Q: What is the target, and where does the binder sit?

A: It is a DinB superfamily protein from Planctomycetota, or possibly one domain of it. The binder, an antibody Fv, is modelled against a mostly helical surface.

Q: Here are the sequences, numbered sequentially along each chain.

Target: MPIESTPNHNIRPQGDSAADAFIAESRQTLDSAQQKIVHCLDQLTEDDLQWRPFPSANSLQMIVLHLCGNVRQWIMHGVGEQPDVRNRPQEFAEQPRLAKAVLLAQLSQTIADADAVLREFDIQRLTEARNVQGFDANLLSVIYDSVSHFVGHTHQIVYITRLRLGDAYRFAWVPEGIDRAQGGE

Starting design: VH: QVQLVQSGAEVKKPGASVKVSCKGSGYEFKGFPIHWVRQAPGQRLEWIGEINPFFNVNKYNQKFKGRVTLTVDISASTAYMELSSLRSEDTAVYYCARILPIEFLPRFSQIWGQGTLVTVSS VL: DVVMTQSPLSLPVTPGEPASISCRSSQSLLYGSGYSLLNWYLQKPGQSPQLLIYGASNRASGVPDRFSGSGSGTDFTLKISRVEAEDVGVYYCMQNGYIKKTFGQGTKVEIK

The two are predicted to dock like this:
């Protein structure tokens, strides 16, 4: 099932430290995850972004705003030392409907901003203590936890998208070989 | 039609402040950051900063931190750049620009305002 | 600061001839699975900058196919296969991979 599908970002020569590799993989994971979210939302209607299976569930709009808030607090504020401007309760409150283009633009801007912070990050600082969102941690775990949280919700978005689309859902990636020949067309 | 239209030229004395406006139309203004860039005569383009109106987040070139303030009026679809304690070397054309994330550039145009000349002289 | 260095700074050309401009970044601009966060702009006389190339090699909407970009990481090239009179102006590279955005010095292209 493996497919050689990515550019050569993971084929770099030896010489990278484990810390350098951790930062590089964190950046790649955020980018890969946002591409999955974009792929999902591109297939959905504006109404699907507001859909909730029951009143206390989160819509896709809420989940996307929550991801933006987490990354801005943990990466931009926690790692990048920018002001903490997060209003977490507002991410889950009833909010005016936003256009898909606005949500995707703000998601992509958030990931671009996070990438710039991580690109500039001094890896010697990974063990520095930090309090983020009331949690005591070090910068390695701040990055790890934010990226893991982002990936978790990315797959939640994929699942909700498949609930809405059923058999109409188009996969972004199809394995080469037998699976592609049998499941494609 | 997507546009950014800036306020007119300004002549200021050293020590004064200037506030340049940038009005967006033809798109959902609150959804996209606005960047500010200047160009002194005969010099390269220089990034001043950006404001994200959705999250109310500003980023500044450290060269200008303490002298520049970026704000927005969402109801008027207008961004503002205020530069204080003006010096003669602040004489430049000031641009606003809507810059899109790379994931969307195949479908959308990057839009620049027409520029605002700010002249600082005694 | 990420320093962007263009060469040449002045480029007189004859219409119909090719032109080539190089740009070097002091730091890598690699992003994601194959992009480099490098844009090329043309500023025609008396006008705002206009985006020509994004992601090192992708033409912006409406840009003629005589313009092409290449390179990755730190070294980039803009080529004009056949220069036309309307191509005169100053060409800038810009990096958008770091918090502080920076531009090259500019390359002034003019007709001989």
């Amino acid at each position: 099932m493996p497919i050689e599908s990515t550019p050569n970002h993971n084929i770099r020569p030896q010489g990278d430290s484990a810390a350098d590799a951790f930062i590089a993989e964190s950046r790649q994971t955020l980018d890969s995850a946002q591409q999955k979210i974009v792929h999902c939302l591109d297939q959905l209607t504006e109404d699907d972004l507001q859909w909730r299976p029951f009143p206390s569930a989160n819509s896709l709009q809420m989940i996307v705003l929550h991801l933006c808030g987490n990354v801005r607090q943990w990466i931009m504020h926690g790692v990048g030392e920018q002001p903490d401007v997060r209003n977490r309760p507002q991410e889950f409150a009833e909010q005016p409907r936003l256009a898909k283009a606005v949500l995707l633009a703000q998601l992509s801007q958030t990931i671009a901003d996070a990438d710039a912070v991580l690109r500039e990050f001094d890896i010697q600082r990974l063990t520095e203590a930090r309090n983020v969102q009331g949690f005591d941690a070090n910068l390695l775990s701040v990055i790890y936890d934010s990226v893991s949280h982002f990936v978790g919700h990315t797959h939640q978005i994929v699942y909700i998208t498949r609930l809405r689309l059923g058999d109409a859902y188009r996969f972004a990636w199809v394995p080469e070989g037998i699976d592609r020949a049998q499941g494609g067309e | 039609q997507v546009q950014l239209v800036q306020s007119g030229a300004e002549v200021k004395k050293p020590g004064a402040s200037v506030k340049v406006s940038c009005k967006g139309s033809g798109y959902e203004f609150k959804g996209f950051p606005i960047h500010w860039v200047r160009q002194a005569p005969g010099q390269r383009l220089e990034w001043i900063g950006e404001i994200n109106p959705f999250f109310n987040v500003n980023k500044y070139n450290q060269k200008f931190k303490g002298r520049v303030t970026l704000t927005v009026d969402i109801s008027a679809s207008t961004a503002y750049m205020e530069l204080s304690s003006l010096r003669s070397e602040d004489t430049a054309v000031y641009y606003c620009a809507r810059i899109l994330p790379i994931e969307f550039l195949p479908r959308f145009s990057q839009i620049w305002g027409q520029g605002t000349l700010v002249t600082v002289s005694s | 600061d990420v320093v962007m260095t263009q060469s040449p700074l002045s480029l007189p050309v004859t219409p119909g001839e090719p032109a080539s401009i190089s740009c070097r970044s002091s730091q890598s601009l690699l992003y994601g699975s194959g992009y480099s966060l490098l844009n090329w702009y043309l500023q025609k006389p008396g006008q705002s900058p206009q985006l020509l190339i994004y992601g090192a090699s992708n033409r912006a909407s409406g840009v003629p196919d005589r313009f092409s970009g290449s390179g990755s990481g730190t070294d980039f090239t803009l080529k004009i296969s056949r220069v036309e009179a309307e191509d005169v102006g100053v060409y800038y590279c810009m990096q958008n991979g770091y918090i502080k955005k920076t531009f090259g010095q500019g390359t002034k292209v003019e007709i001989k």

How are the mutants judged?

A: Every effect comes from comparing predicted interfaces, so structures and outcomes alike are computed, not measured.

Q: What do VL G32T and S36N do together?

A: In CDR-L1, G32 only grazes target Q28 and D31, and S36 has no stable contact. The pair is predicted to improve binding and is carried forward. T32 packs against target R27 and Q28, and both T32 and VL S33 hydrogen-bond to target D31, although VL L30 and Y31 lose bonds to target R27 and Q34. Threonine's small polar side chain plausibly suits this spot, while N36 makes no lasting contact, but neither mutation is tested alone.

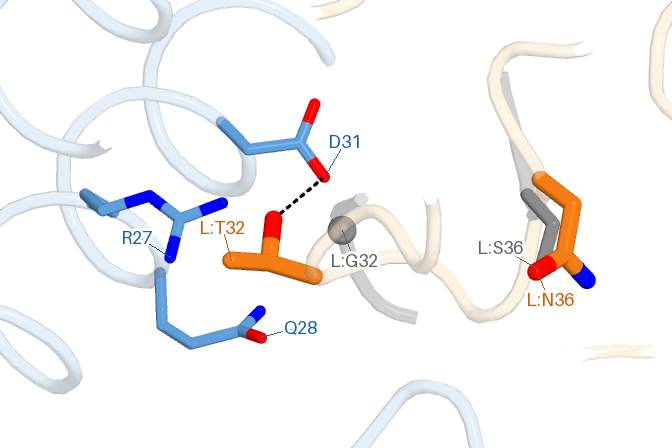
VL G32T and S36N near target R27, Q28 and D31, with old side chains gray, new ones orange and target residues blue. Dashes in these pictures mark polar contacts in a single prediction; some don't hold up in repeat predictions, and the text doesn't count them.

Q: What about VL T32E?

A: T32 lies against target R27 and Q28 and bonds to D31. Glutamate is predicted to impair binding severely, so threonine stays. E32 keeps the packing and forms a salt bridge with R27, but the D31 bond goes, as does VL L30's backbone bond to target R119. Placing one acid beside another probably costs more than the salt bridge returns.

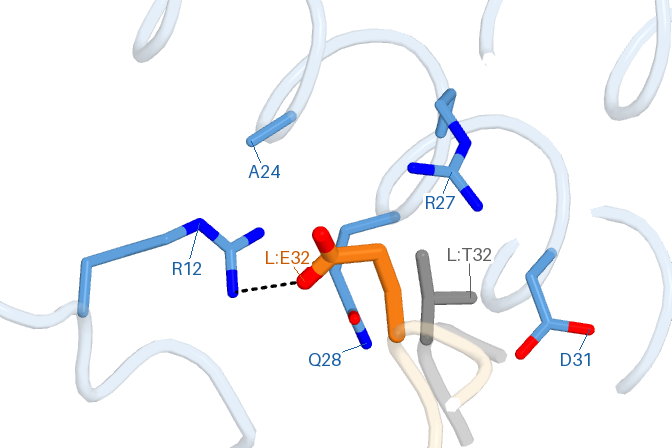
VL T32E with target R27, Q28 and D31.

Q: And VH K30I?

A: This CDR-H1 lysine brushes target L98 and Q106. The prediction is improved binding, making this the best design so far. I30 merely skims Q106 in this model, so the contacts do not explain the gain.

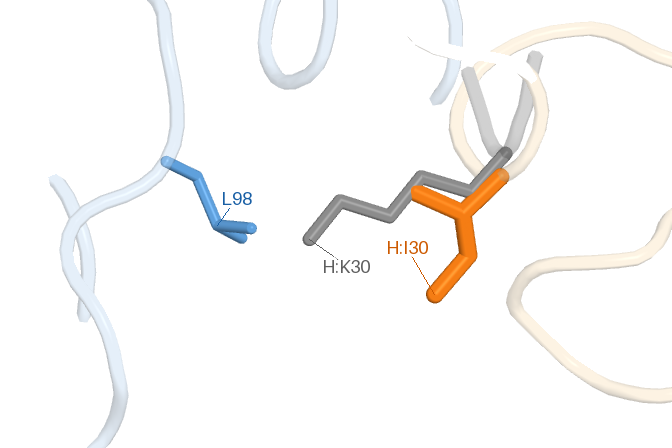
VH K30I beside target L98.

Q: Next door, how does VH G31S fare?

A: The G31 backbone hydrogen-bonds to target Q106. Serine is predicted to impair binding greatly, and glycine is kept. The mutant cannot be placed reliably on the target, so its contacts are unknown. The loop may need a backbone shape that favors glycine, or lack room for a side chain.

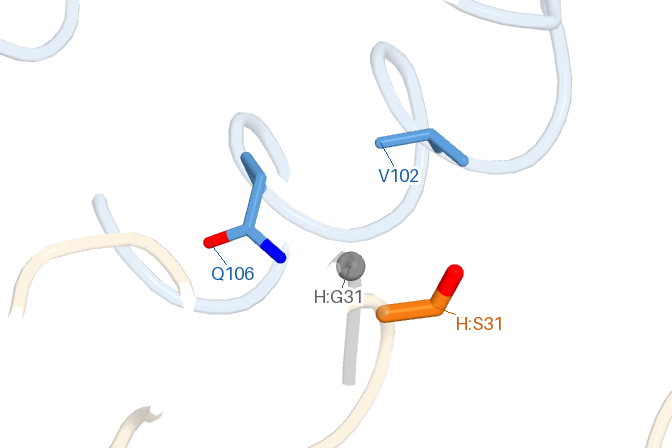
VH G31S with target V102 and Q106.

Q: What happens with VH F104L?

A: In the best design so far, this CDR-H3 phenylalanine rests on target S108. Leucine is predicted to improve binding and is adopted. It contacts both target A105 and S108, while VH E28 gains contact with target A99. A smaller, branched hydrophobic group may fit these short helix side chains better than a ring does.

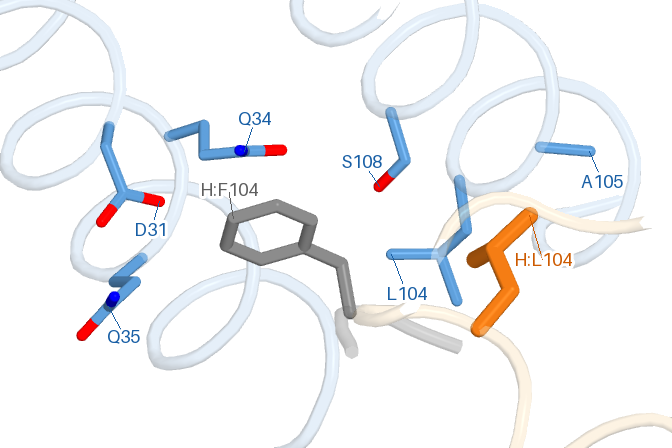
VH F104L with target L104, A105 and S108.

Q: How about VH F55Y?

A: F55, in CDR-H2, sits against target C68, R72 and Q106. Predicted binding hardly moves, and phenylalanine stays. Tyrosine keeps R72 but exchanges the other two for target V85, apparently an even trade.

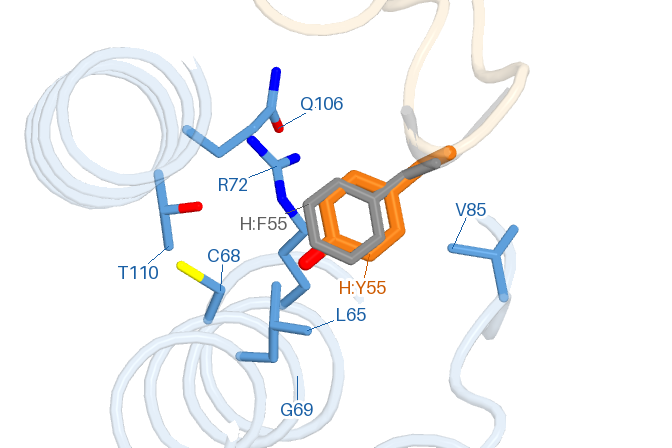
VH F55Y among target C68, R72, V85 and Q106.

Q: What of VH N52L combined with VL S33M?

A: VH N52 hydrogen-bonds to target Q106, and VL S33 to target D31. The pair is predicted to leave binding about the same and is not kept. Both bonds vanish: L52 leans on target Q109, and M33 only brushes target Q28 and D31. VH E50 gains a bond to Q109, while VH E28, I30 and V57 lose the packing they have by now on target A99, V102 and V85, respectively. The new Q109 contacts may offset these losses.

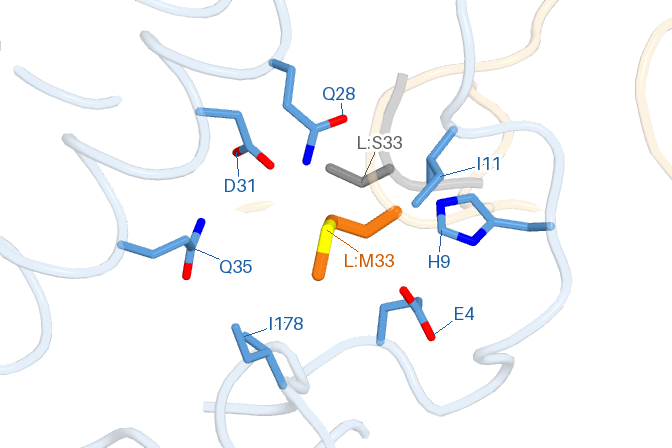
VL S33M near target Q28, D31 and Q35.

Q: And VL S28D?

A: S28 bonds to target R119 through its backbone. No real change in binding is predicted, so serine remains. Aspartate preserves that bond, and VL S33 adds one to target Q35. The side chain probably matters little because the main chain makes the contact.

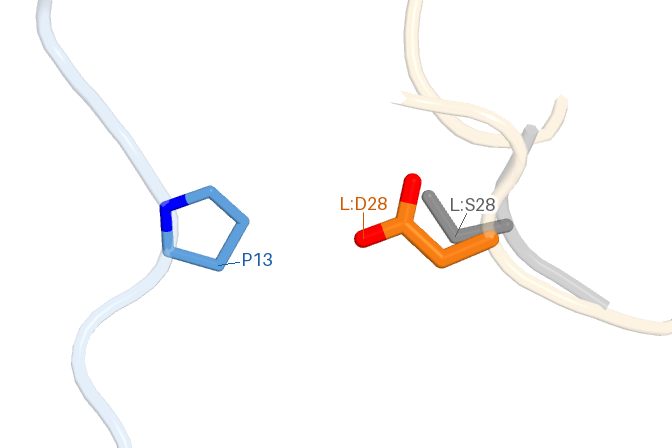
VL S28D with target P13.

Q: What comes of VH R107V with VL Y31N?

A: VH R107 forms a salt bridge with target D42, while VL Y31 bonds to target D31 and packs against it and D115. This mutant is predicted to impair binding and is set aside. V107 has no stable contact, and N31 just reaches target R27, D115 and R119. New contacts from VH I30 to target Q106 and from VL T32 to target A24 and Q28 apparently cannot compensate. The cause could be the lost salt bridge, the lost tyrosine contacts or both.

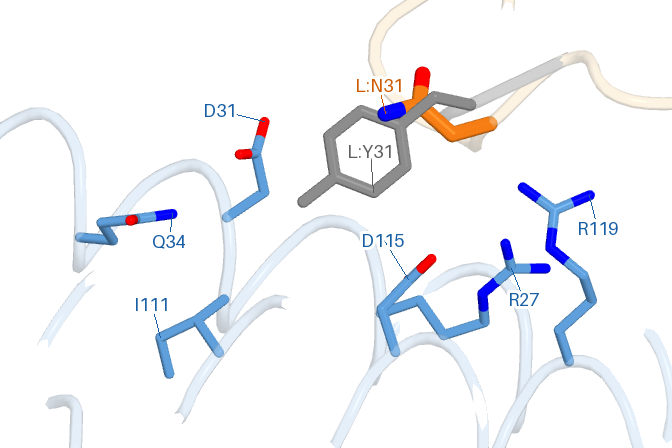
VL Y31N with target R27, D31, D115 and R119.

Q: How do VH E103A and P106G do together?

A: In CDR-H3, E103 touches target Q34 and lies near the similarly charged target D31, while P106 has no persistent contact. Binding is predicted to stay about level, and neither mutation is retained. A103 grazes target Q34 and S108, and G106 gains no partner. Relief from repulsion may balance the lost packing.

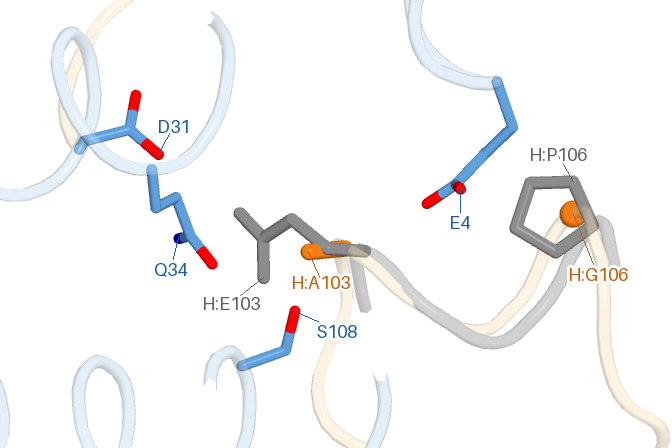
VH E103A and P106G with target D31, Q34 and S108.

Q: What does VL Y98W do?

A: This CDR-L3 tyrosine lies against target R119 and E120. The prediction is essentially unchanged binding, so tyrosine stays. Tryptophan covers the same residues, but VL S28 and L30 lose their backbone bonds to R119, and VL Y31 its bond to target D31. Perhaps the larger ring compensates, or those bonds contribute little.

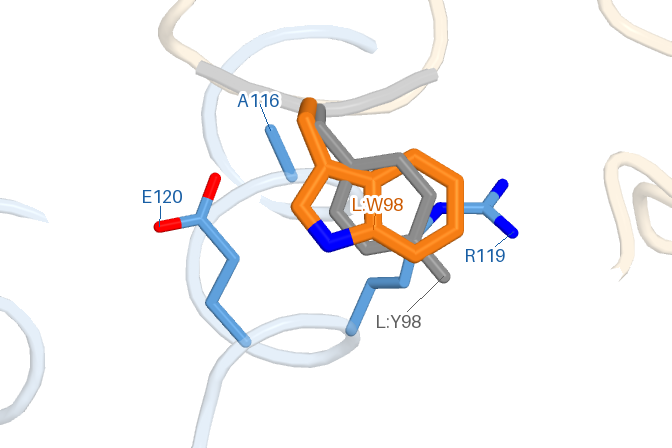
VL Y98W with target A116, R119 and E120.

Q: And VH E103L alongside VL I99K?

A: VH E103 contacts target Q34 near D31. VL I99 packs against target A116 and E120, and its backbone bonds to E120. With little effect predicted on binding, the pair is left out. L103 meets target Q34 and Q35, while K99 keeps only the backbone bond and forms no salt bridge. A gain and a loss may cancel, or both mutations may be neutral.

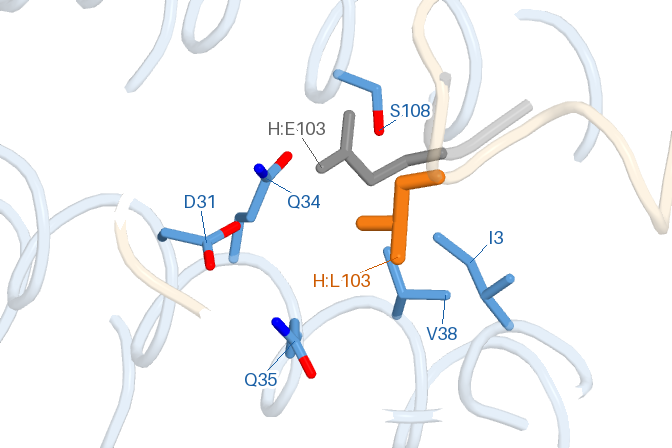
VH E103L near target D31, Q34 and Q35.

Q: What about VH E103A alone?

A: Again, the glutamate rests on target Q34, close to D31. Alanine is predicted neither to improve nor to impair binding appreciably, so E103 remains. A103 makes only glancing contact with target Q34 and S108, suggesting that the charge clash is mild or offset by glutamate's packing.

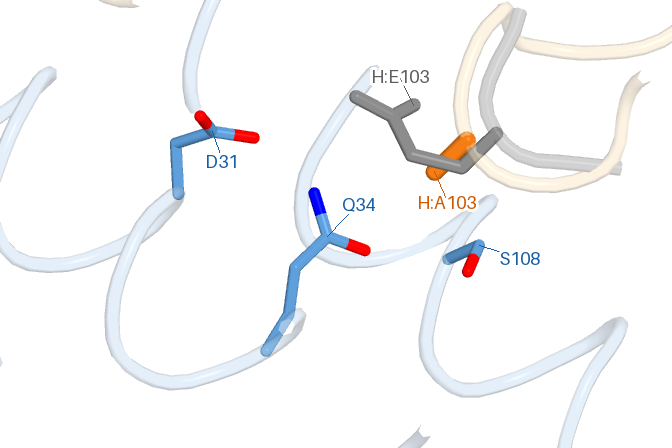
VH E103A with target D31, Q34 and S108.

Q: How does VL I99L compare?

A: I99 has its packing with target A116 and E120 and its backbone bond to E120. Predicted binding is much the same, and isoleucine is kept. Leucine reproduces all these contacts, likely because it is similar in size and hydrophobicity.

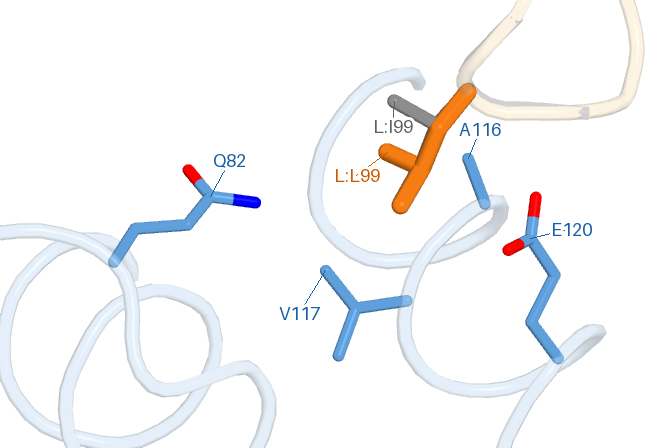
VL I99L beside target A116 and E120.

Q: And VH P106G by itself?

A: The proline makes no regular contact with the target. The mutation is predicted to be about neutral for binding and is not adopted. Glycine makes none either, and the loop seems to tolerate the added flexibility.

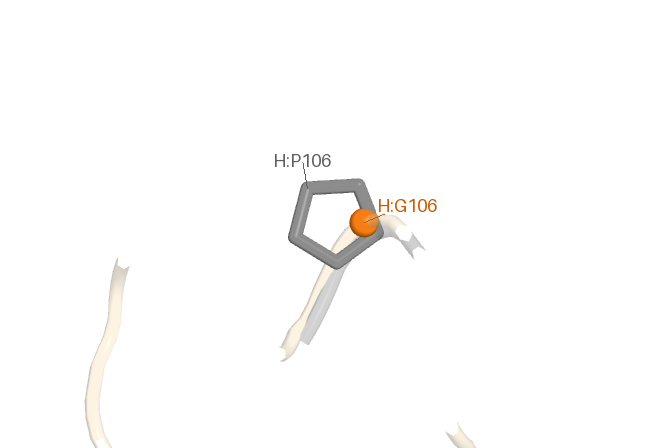
VH P106G, with no target residue close enough to be drawn.

Q: Which design is best overall?

A: The one carrying VH K30I and F104L with VL G32T and S36N. Together they are predicted to improve binding greatly over the start, and the interface is modelled with confidence.

Its sequence: VH: QVQLVQSGAEVKKPGASVKVSCKGSGYEFIGFPIHWVRQAPGQRLEWIGEINPFFNVNKYNQKFKGRVTLTVDISASTAYMELSSLRSEDTAVYYCARILPIELLPRFSQIWGQGTLVTVSS VL: DVVMTQSPLSLPVTPGEPASISCRSSQSLLYTSGYNLLNWYLQKPGQSPQLLIYGASNRASGVPDRFSGSGSGTDFTLKISRVEAEDVGVYYCMQNGYIKKTFGQGTKVEIK

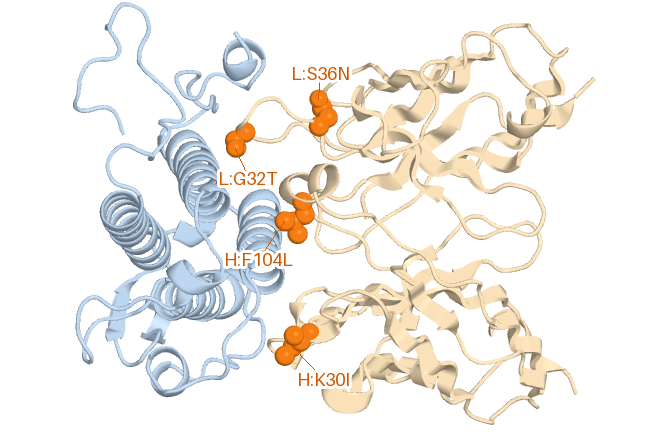
The final complex, with the target pale blue, the binder pale orange and side chains that differ from the start as orange spheres.

Q: So what does this target want from a binder?

A: The predictions favor glycine at VH 31 beside target Q106, leucine at VH 104 against target A105 and S108, and isoleucine over lysine at VH 30. Near target D31, they favor a small, neutral hydrogen-bonding residue at VL 32, with threonine seen only alongside VL N36. They also favor keeping VL Y31 against target D31 and D115 together with VH R107 opposite target D42.

Aromatics at VH 54, VH 55 and VL 98 supply further modelled packing, and VH K59 pairs with target D113, though F54 and K59 are never varied. VH 103 and 106 and VL 28 and 99 tolerate the substitutions tried. The predictions argue against serine at VH 31, an acid at VL 32, and giving up VH R107 and VL Y31 at once.